A tyrosine in a loop sat at the heart of this site, with the binder's first helix lying against it. It belonged to our target, the redox-sensing transcriptional repressor Rex from Bacillota.

The target sequence was: MKKYSISKQALQRLPSYLNYLNWAKRENVKNISSPTIASDLKLNEVQVRKDLAAISSTGGKPRLGYNVDTLISDIKVFLGYDETDKAVLIGAGQLGRALLSYNGYEDYGLEIVAAFDVDNAVVGKKFKGKPIYHIDMLDRVCKKNNIHIGIITVSAENAQEACDKLVECGILAIWNFAPCHLVVPDNILVQHENTAASLAFLSMHLREKMKNEK

We began with this 63-residue minibinder: GIYLDGLTDDEEDVIAKIVIDGYLEADALLEAGIITQEQYDQMIREVSELQDALEARYERKAQ

Predicted starting complex, target first:
Amino acid sequence: MKKYSISKQALQRLPSYLNYLNWAKRENVKNISSPTIASDLKLNEVQVRKDLAAISSTGGKPRLGYNVDTLISDIKVFLGYDETDKAVLIGAGQLGRALLSYNGYEDYGLEIVAAFDVDNAVVGKKFKGKPIYHIDMLDRVCKKNNIHIGIITVSAENAQEACDKLVECGILAIWNFAPCHLVVPDNILVQHENTAASLAFLSMHLREKMKNEK
Amino acid sequence: GIYLDGLTDDEEDVIAKIVIDGYLEADALLEAGIITQEQYDQMIREVSELQDALEARYERKAQ
């Protein structure tokens, strides 16, 4: 297994690149440059160039840029998509059902196969063909189906317990939609979906910009 | 009311993503103190109405 030197922050940007490149592929774009990617994603061009240089198996070519298909494949390797990417979802409330409804994650090779809840009003139902099981079934479903990805949509106060259950069930990667920090063993990958930090960062930069215009 | 009949599968996915982002944005704005609880409750109502329309469409397509 090759050792790749890439920052944690760069790894967090890779899904955005993947989504963009899958769109470019659907538009029949064969090659694309790092300046074009940076411009379209409104990212720093130097940062995008560094990210792509770190992940690209072939490198960019002068005047042609990067081959879109190859770059998609290289990003998938870095993200660990070389196996079947089935996920389970914890929480079948409004957000959980919205995630069950959304098929755009198939571009990342991710399929949510079942949801889990404690609420007997939803357990036993199906949503868009996906079963909703009681949480007690989590270990059996994960082990039987070789599932290593878990998605958390429960409240912040219940998120750590859901996380602990996922880890106990053999989950290696957690996508956290709850607005809280999760404590996990060192071998567990956690991706947070929390726009509050992004908004705070934007607000701080806006205030700094307004001071400089005085 | 929101009219969702006649959407393609891709357009349906866009609406599903808007619902996901709407819930996350409302939570983030409230946590950051940018909106009041009243404004948060209104945002949640609007997002949930869109979600309800989307779910009703799924039920109609399943018939």
């Amino acid at each position: 297994m090759k050792k790749y030197s890439i920052s944690k922050q760069a790894l967090q940007r890779l899904p955005s690149y993947l989504n963009y490149l899958n769109w470019a592929k659907r538009e029949n774009v064969k090659n694309i440059s790092s300046p074009t990617i940076a411009s379209d994603l409104k990212l720093n061009e130097v940062q995008v160039r560094k990210d792509l240089a770190a992940i690209s198996s072939t490198g960019g070519k002068p005047r042609l840029g990067y081959n879109v298909d190859t770059l998609i494949s290289d990003i998938k390797v870095f993200l660990g998509y070389d196996e079947t990417d089935k996920a389970v979802l914890i929480g079948a409330g409004q957000l959980g059902r919205a995630l069950l409804s959304y098929n755009g994650y198939e571009d990342y090779g991710l399929e949510i196969v079942a949801a889990f809840d404690v609420d007997n009003a939803v357990v036993g139902k199906k949503f868009k063909g996906k079963p909703i099981y009681h949480i007690d079934m989590l270990d059996r479903v994960c082990k039987k189906n070789n599932i290593h990805i878990g998605i958390i949509t429960v409240s912040a106060e219940n998120a750590q317990e859901a996380c602990d259950k996922l880890v106990e069930c053999g989950i290696l990667a957690i996508w956290n939609f709850a607005p809280c920090h999760l404590v996990v063993p060192d071998n567990i990958l956690v991706q947070h979906e929390n726009t509050a930090a992004s908004l705070a960062f934007l607000s701080m930069h806006l205030r700094e910009k307004m001071k400089n215009e005085k | 009311g929101i009219y969702l009949d006649g959407l393609t599968d891709d357009e349906e996915d866009v609406i599903a993503k808007i619902v996901i982002d709407g819930y996350l944005e409302a939570d983030a704005l409230l946590e950051a103190g940018i909106i009041t609880q009243e404004q948060y409750d209104q945002m949640i109502r609007e997002v949930s109405e869109l979600q309800d329309a989307l779910e009703a469409r799924y039920e109609r397509k399943a018939q």

Every structure and binding outcome I describe was computed, not measured. Each round mutated the binder's best version so far, which I'll call the baseline.

## Round 1

Given D to A at position 13, V to S at 19 and Y to F at 58, the variant was expected to bind less well than the baseline. Binder D13 had hydrogen-bonded to target N103, which an alanine side chain cannot do. That may have mattered, but V19 and Y58 had also touched the target, and the variant had no reliable pose.

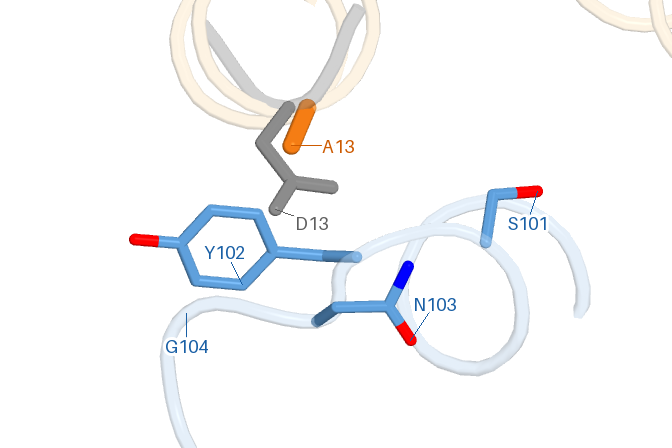
D to A at position 13 near target Y102 and N103, with the old side chain gray, the new one orange and target residues blue. In every panel, a dashed line is a polar contact in that particular model; the text follows the consensus of the predictions, so the two can differ.

## Round 2

Carrying E to R at position 12 and A to L at 28, the binder formed a weaker predicted interaction. It could not be placed with confidence, so we can only infer why. Arginine may have repelled target K128, which E12 had grazed, or leucine may have crowded target T195 and A196, where alanine had fitted.

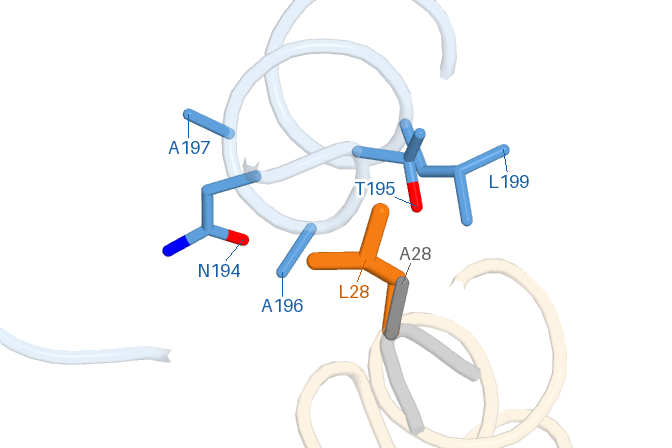
A to L at position 28, with target T195 and A196.

## Round 3

With I to K at position 34 and Y to L at 58, the modelled grip was tighter than before. Position 34, in a loop, made no lasting contact either way. Binder Y58 had rested on target S101, F127 and K128, while leucine kept only K128. The pose shifted, and binder L24 replaced A28 against target T195. These contacts did not clearly explain the gain, but both mutations entered the baseline.

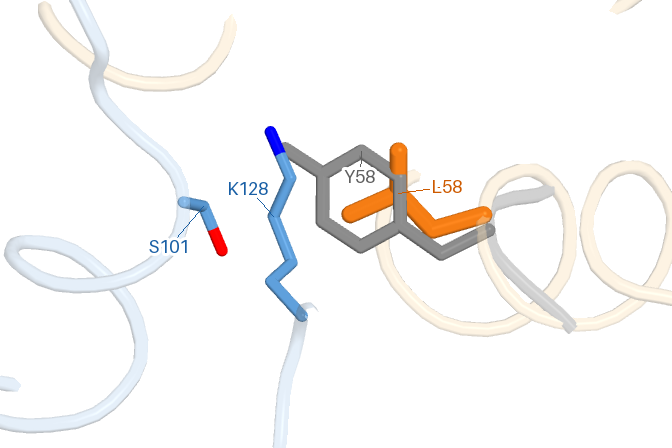
Y to L at position 58, with target S101 and K128.

## Round 4

Y to L at position 23 with L to D at 58 was predicted to be unfavorable. Binder Y23 had lain against target Q94 and L95, and L58 against K128. No dependable pose emerged. Aspartate might have paired with that lysine, but lost nonpolar surface at either position perhaps counted for more.

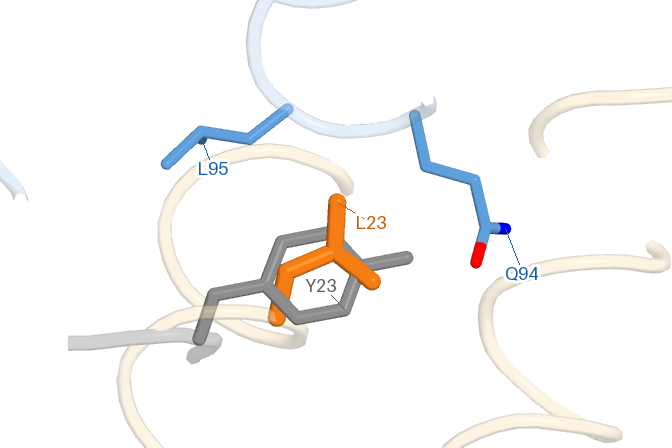
Y to L at position 23, with target Q94 and L95.

## Round 5

Given D to E at position 21, G to L at 22 and E to A at 49, binding was expected to fall far short of the baseline. Only D21 had made steady contact, hydrogen-bonding to target T195 and leaning on L199. The new arrangement was uncertain, but glutamate's extra length could have spoiled that bond, and leucine needed room that glycine had not.

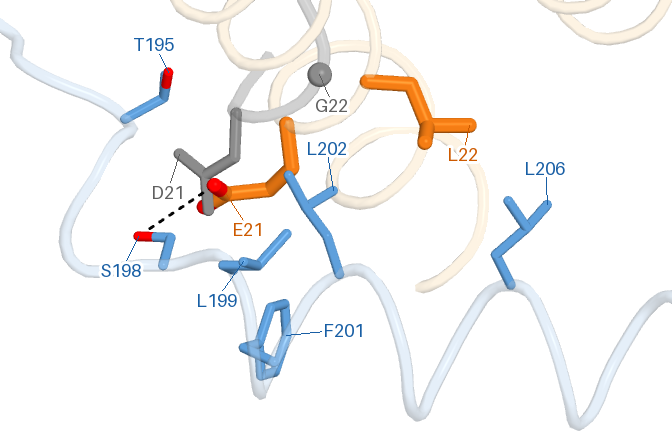
D to E at position 21 and G to L at 22, with target T195 and L199.

## Round 6

Carrying L to Y at position 4, D to N at 21 and E to G at 31, the binder interacted more weakly in the prediction. The old residues had met target M210, T195 and, faintly, P179, respectively; the new contacts were unresolved. Asparagine may have altered the bond to T195, or glycine may have loosened the helix.

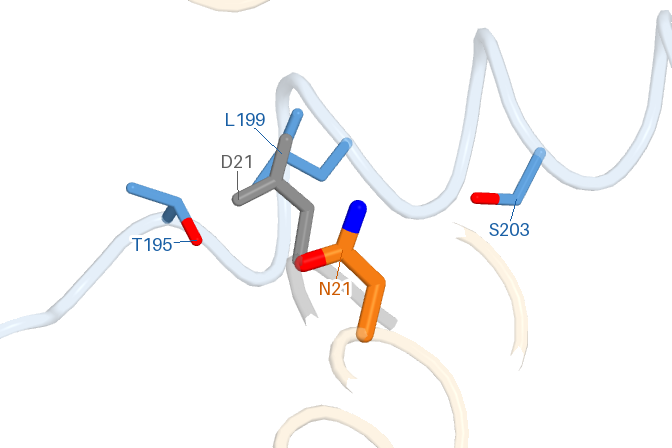
D to N at position 21, with target T195 and L199.

## Round 7

With D to N at position 13, D to E at 21 and E to A at 49, the computed grip was looser. Both aspartates had supplied hydrogen bonds, to target N103 and T195 respectively. Disturbing either was a plausible cost, though there was no trustworthy pose to check.

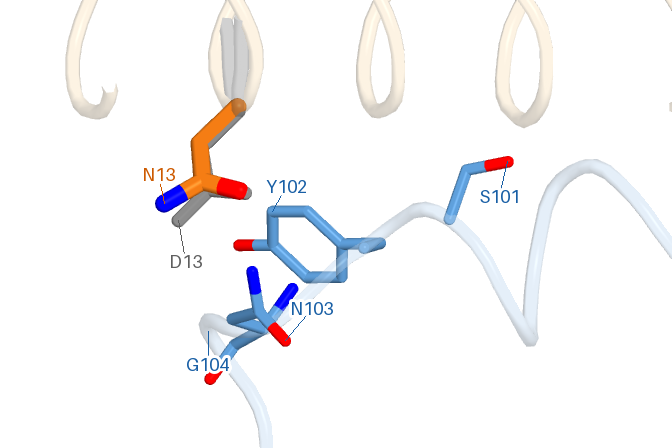
D to N at position 13, with target Y102 and N103.

## Round 8

A to Y at position 16, I to Y at 20 and E to D at 49 were together predicted to be strongly unfavorable. Binder A16 had nestled against target S101 and Y102, and I20 against A98, L99 and Y102. The variant found no convincing placement, perhaps because two bulky rings overfilled this snug patch.

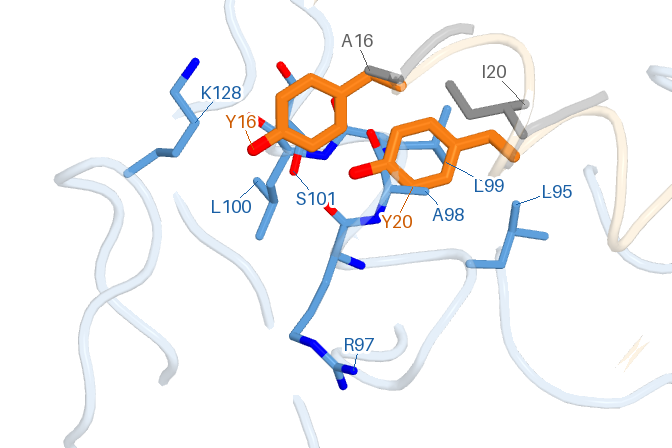
I to Y at position 20 and A to Y at 16, with target A98, L99 and S101.

## Round 9

Given L to P at position 24, L to F at 50 and L to V at 54, the variant was expected to trail the baseline by a wide margin. Binder L24 had pressed against target F177, E193 and T195, while the other leucines only brushed the target. Proline probably disrupted the first helix, although the resulting geometry was unclear.

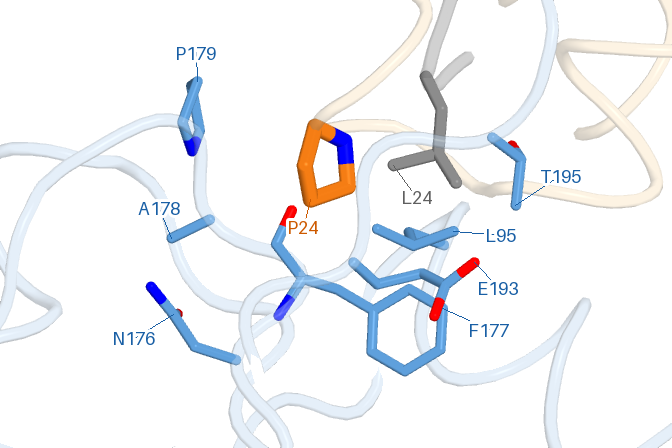
L to P at position 24, with target F177, E193 and T195.

## Round 10

Carrying I to L at position 15, E to W at 25 and E to T at 31, the binder formed a much weaker predicted interaction. Its I15 had touched target L206, E31 had skimmed P179, and E25 had lacked a regular partner. Without a credible new pose, those contacts left so large a loss unexplained.

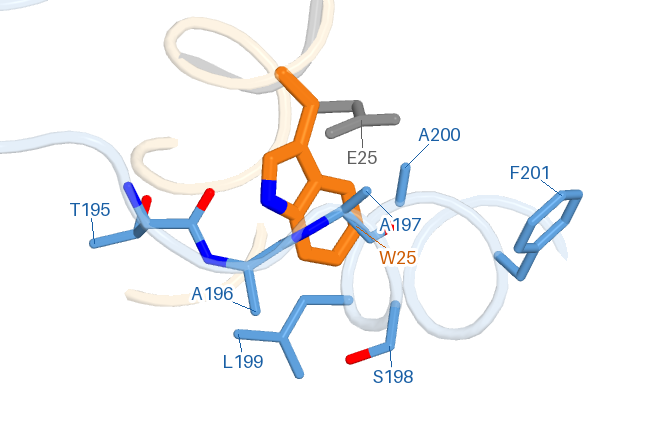
E to W at position 25, with target T195 and L199.

## Round 11

With D to V at position 21 and E to Y at 25, the modelled grip was far looser. Valine could not reproduce the side-chain hydrogen bond from D21 to target T195. That fitted the earlier losses involving position 21, but the pose was uncertain and tyrosine could have shared the blame.

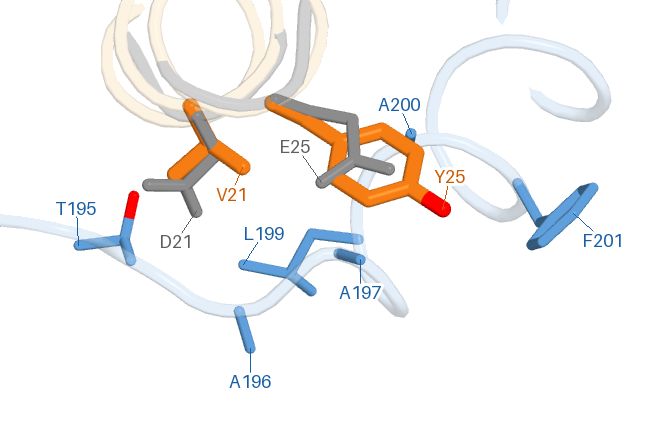
D to V at position 21 and E to Y at 25, with target T195 and L199.

## Round 12

V to A at position 14, V to L at 19 and E to Q at 31 were together predicted to be strongly favorable. Position 14 stayed out of steady contact. Leucine, like valine, sat on target A98, perhaps filling the space better, while Q31 turned a glancing contact into a hydrogen bond with the backbone of target P179. Binder E55 gained packing against target R97, and L24 lost its contact with T195. All three mutations joined the baseline, their separate contributions unknown.

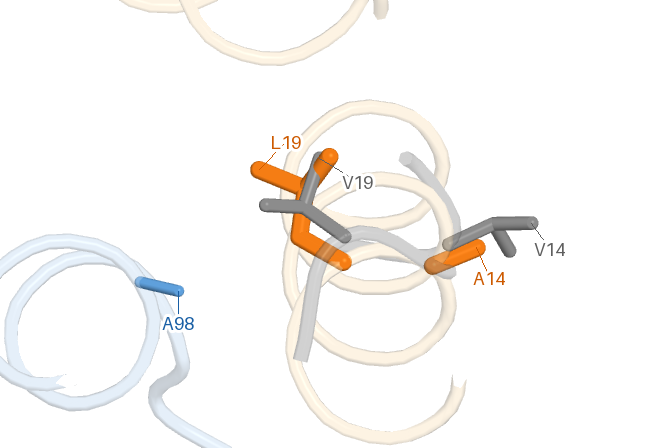
V to L at position 19 and V to A at 14, with target A98.

## Round 13

Given D to E at position 5, L to F at 54 and R to Y at 57, the variant was expected to surpass the baseline in binding. Positions 5 and 57 remained without stable contacts, and 54 still only grazed target S101. The benefit may have been indirect: binder E12 and D13 gained salt bridges to target K128, although Q31 lost its bond to P179. This became the baseline.

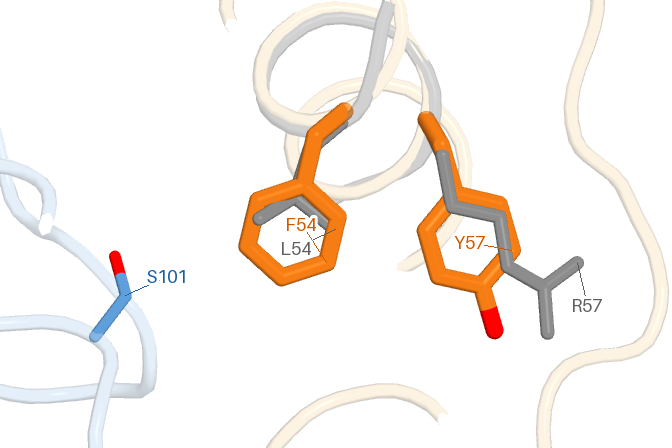
L to F at position 54 and R to Y at 57, with target S101.

## Round 14

Carrying D to N at position 13 and E to Y at 25, the binder made a far weaker computed interaction. Neutral N13 still reached target Y102 and the N103 backbone, but lost the K128 salt bridge and the packing against N103. Position 25 lost its light touch on target T195. A new hydrogen bond from binder Y23 to target Q94 apparently could not compensate.

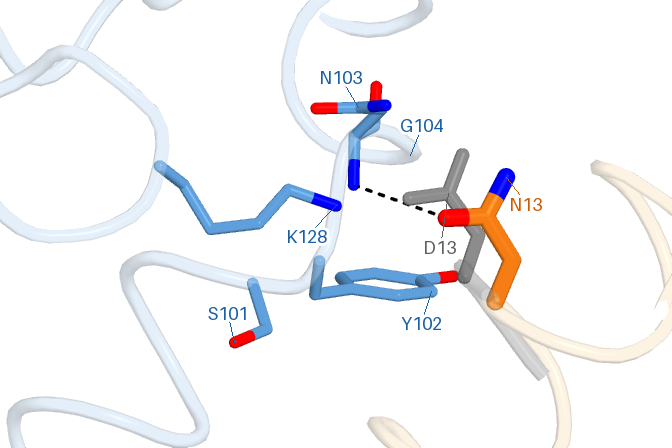
D to N at position 13, with target Y102, N103 and K128.

## Round 15

With D to N at position 13 and S to Q at 48, the predicted grip was looser than the baseline's. In a shifted pose, Q48 packed against and hydrogen-bonded to target Q94, which serine had scarcely reached. Binder F54 settled onto target S101, and N13 added a hydrogen bond to N103. Yet position 13 again lost its K128 bridge, suggesting that charge mattered more than these additions.

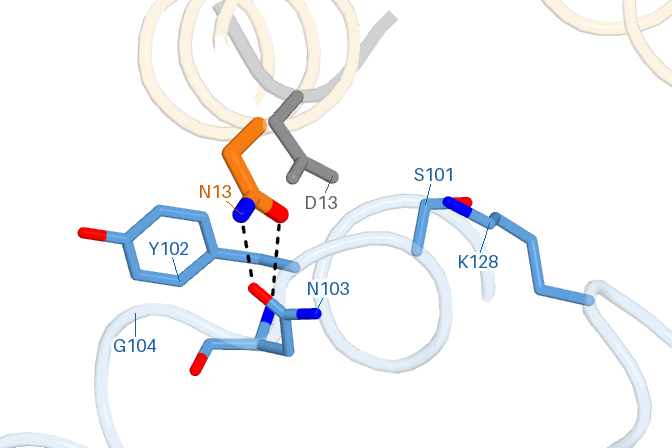
D to N at position 13, with target S101, N103 and K128.

## What the target wanted

The best design came from round 13 and was predicted to bind far better than the start, with a confidently modelled interface: GIYLEGLTDDEEDAIAKILIDGYLEADALLQAGKITQEQYDQMIREVSELQDAFEAYLERKAQ

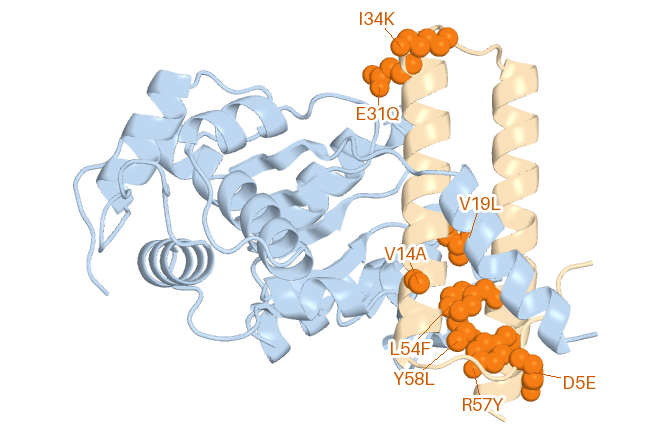
The final complex, with the target pale blue, the binder pale orange and side chains differing from the start as orange spheres.

So what did the predictions favor? Mutations always came in groups, so these lessons are inferences. The binder's first helix carried a largely nonpolar face: small A16 and the long chain of K17 against target Y102, aliphatic L19 and I20 around A98, aromatic Y23 on Q94 and L95, and L24 on F177. Acidic residues flanked it, with binder E12 and D13 pairing with target K128. On the second helix, E55 paired with target R97, polar Q51 bonded to the Q94 backbone, and leucine sufficed at 58.

The predictions favored keeping aspartate at binder positions 13 and 21. They went against variants with bulky rings at 16, 20 or 25, a positive charge at 12, or proline within the first helix.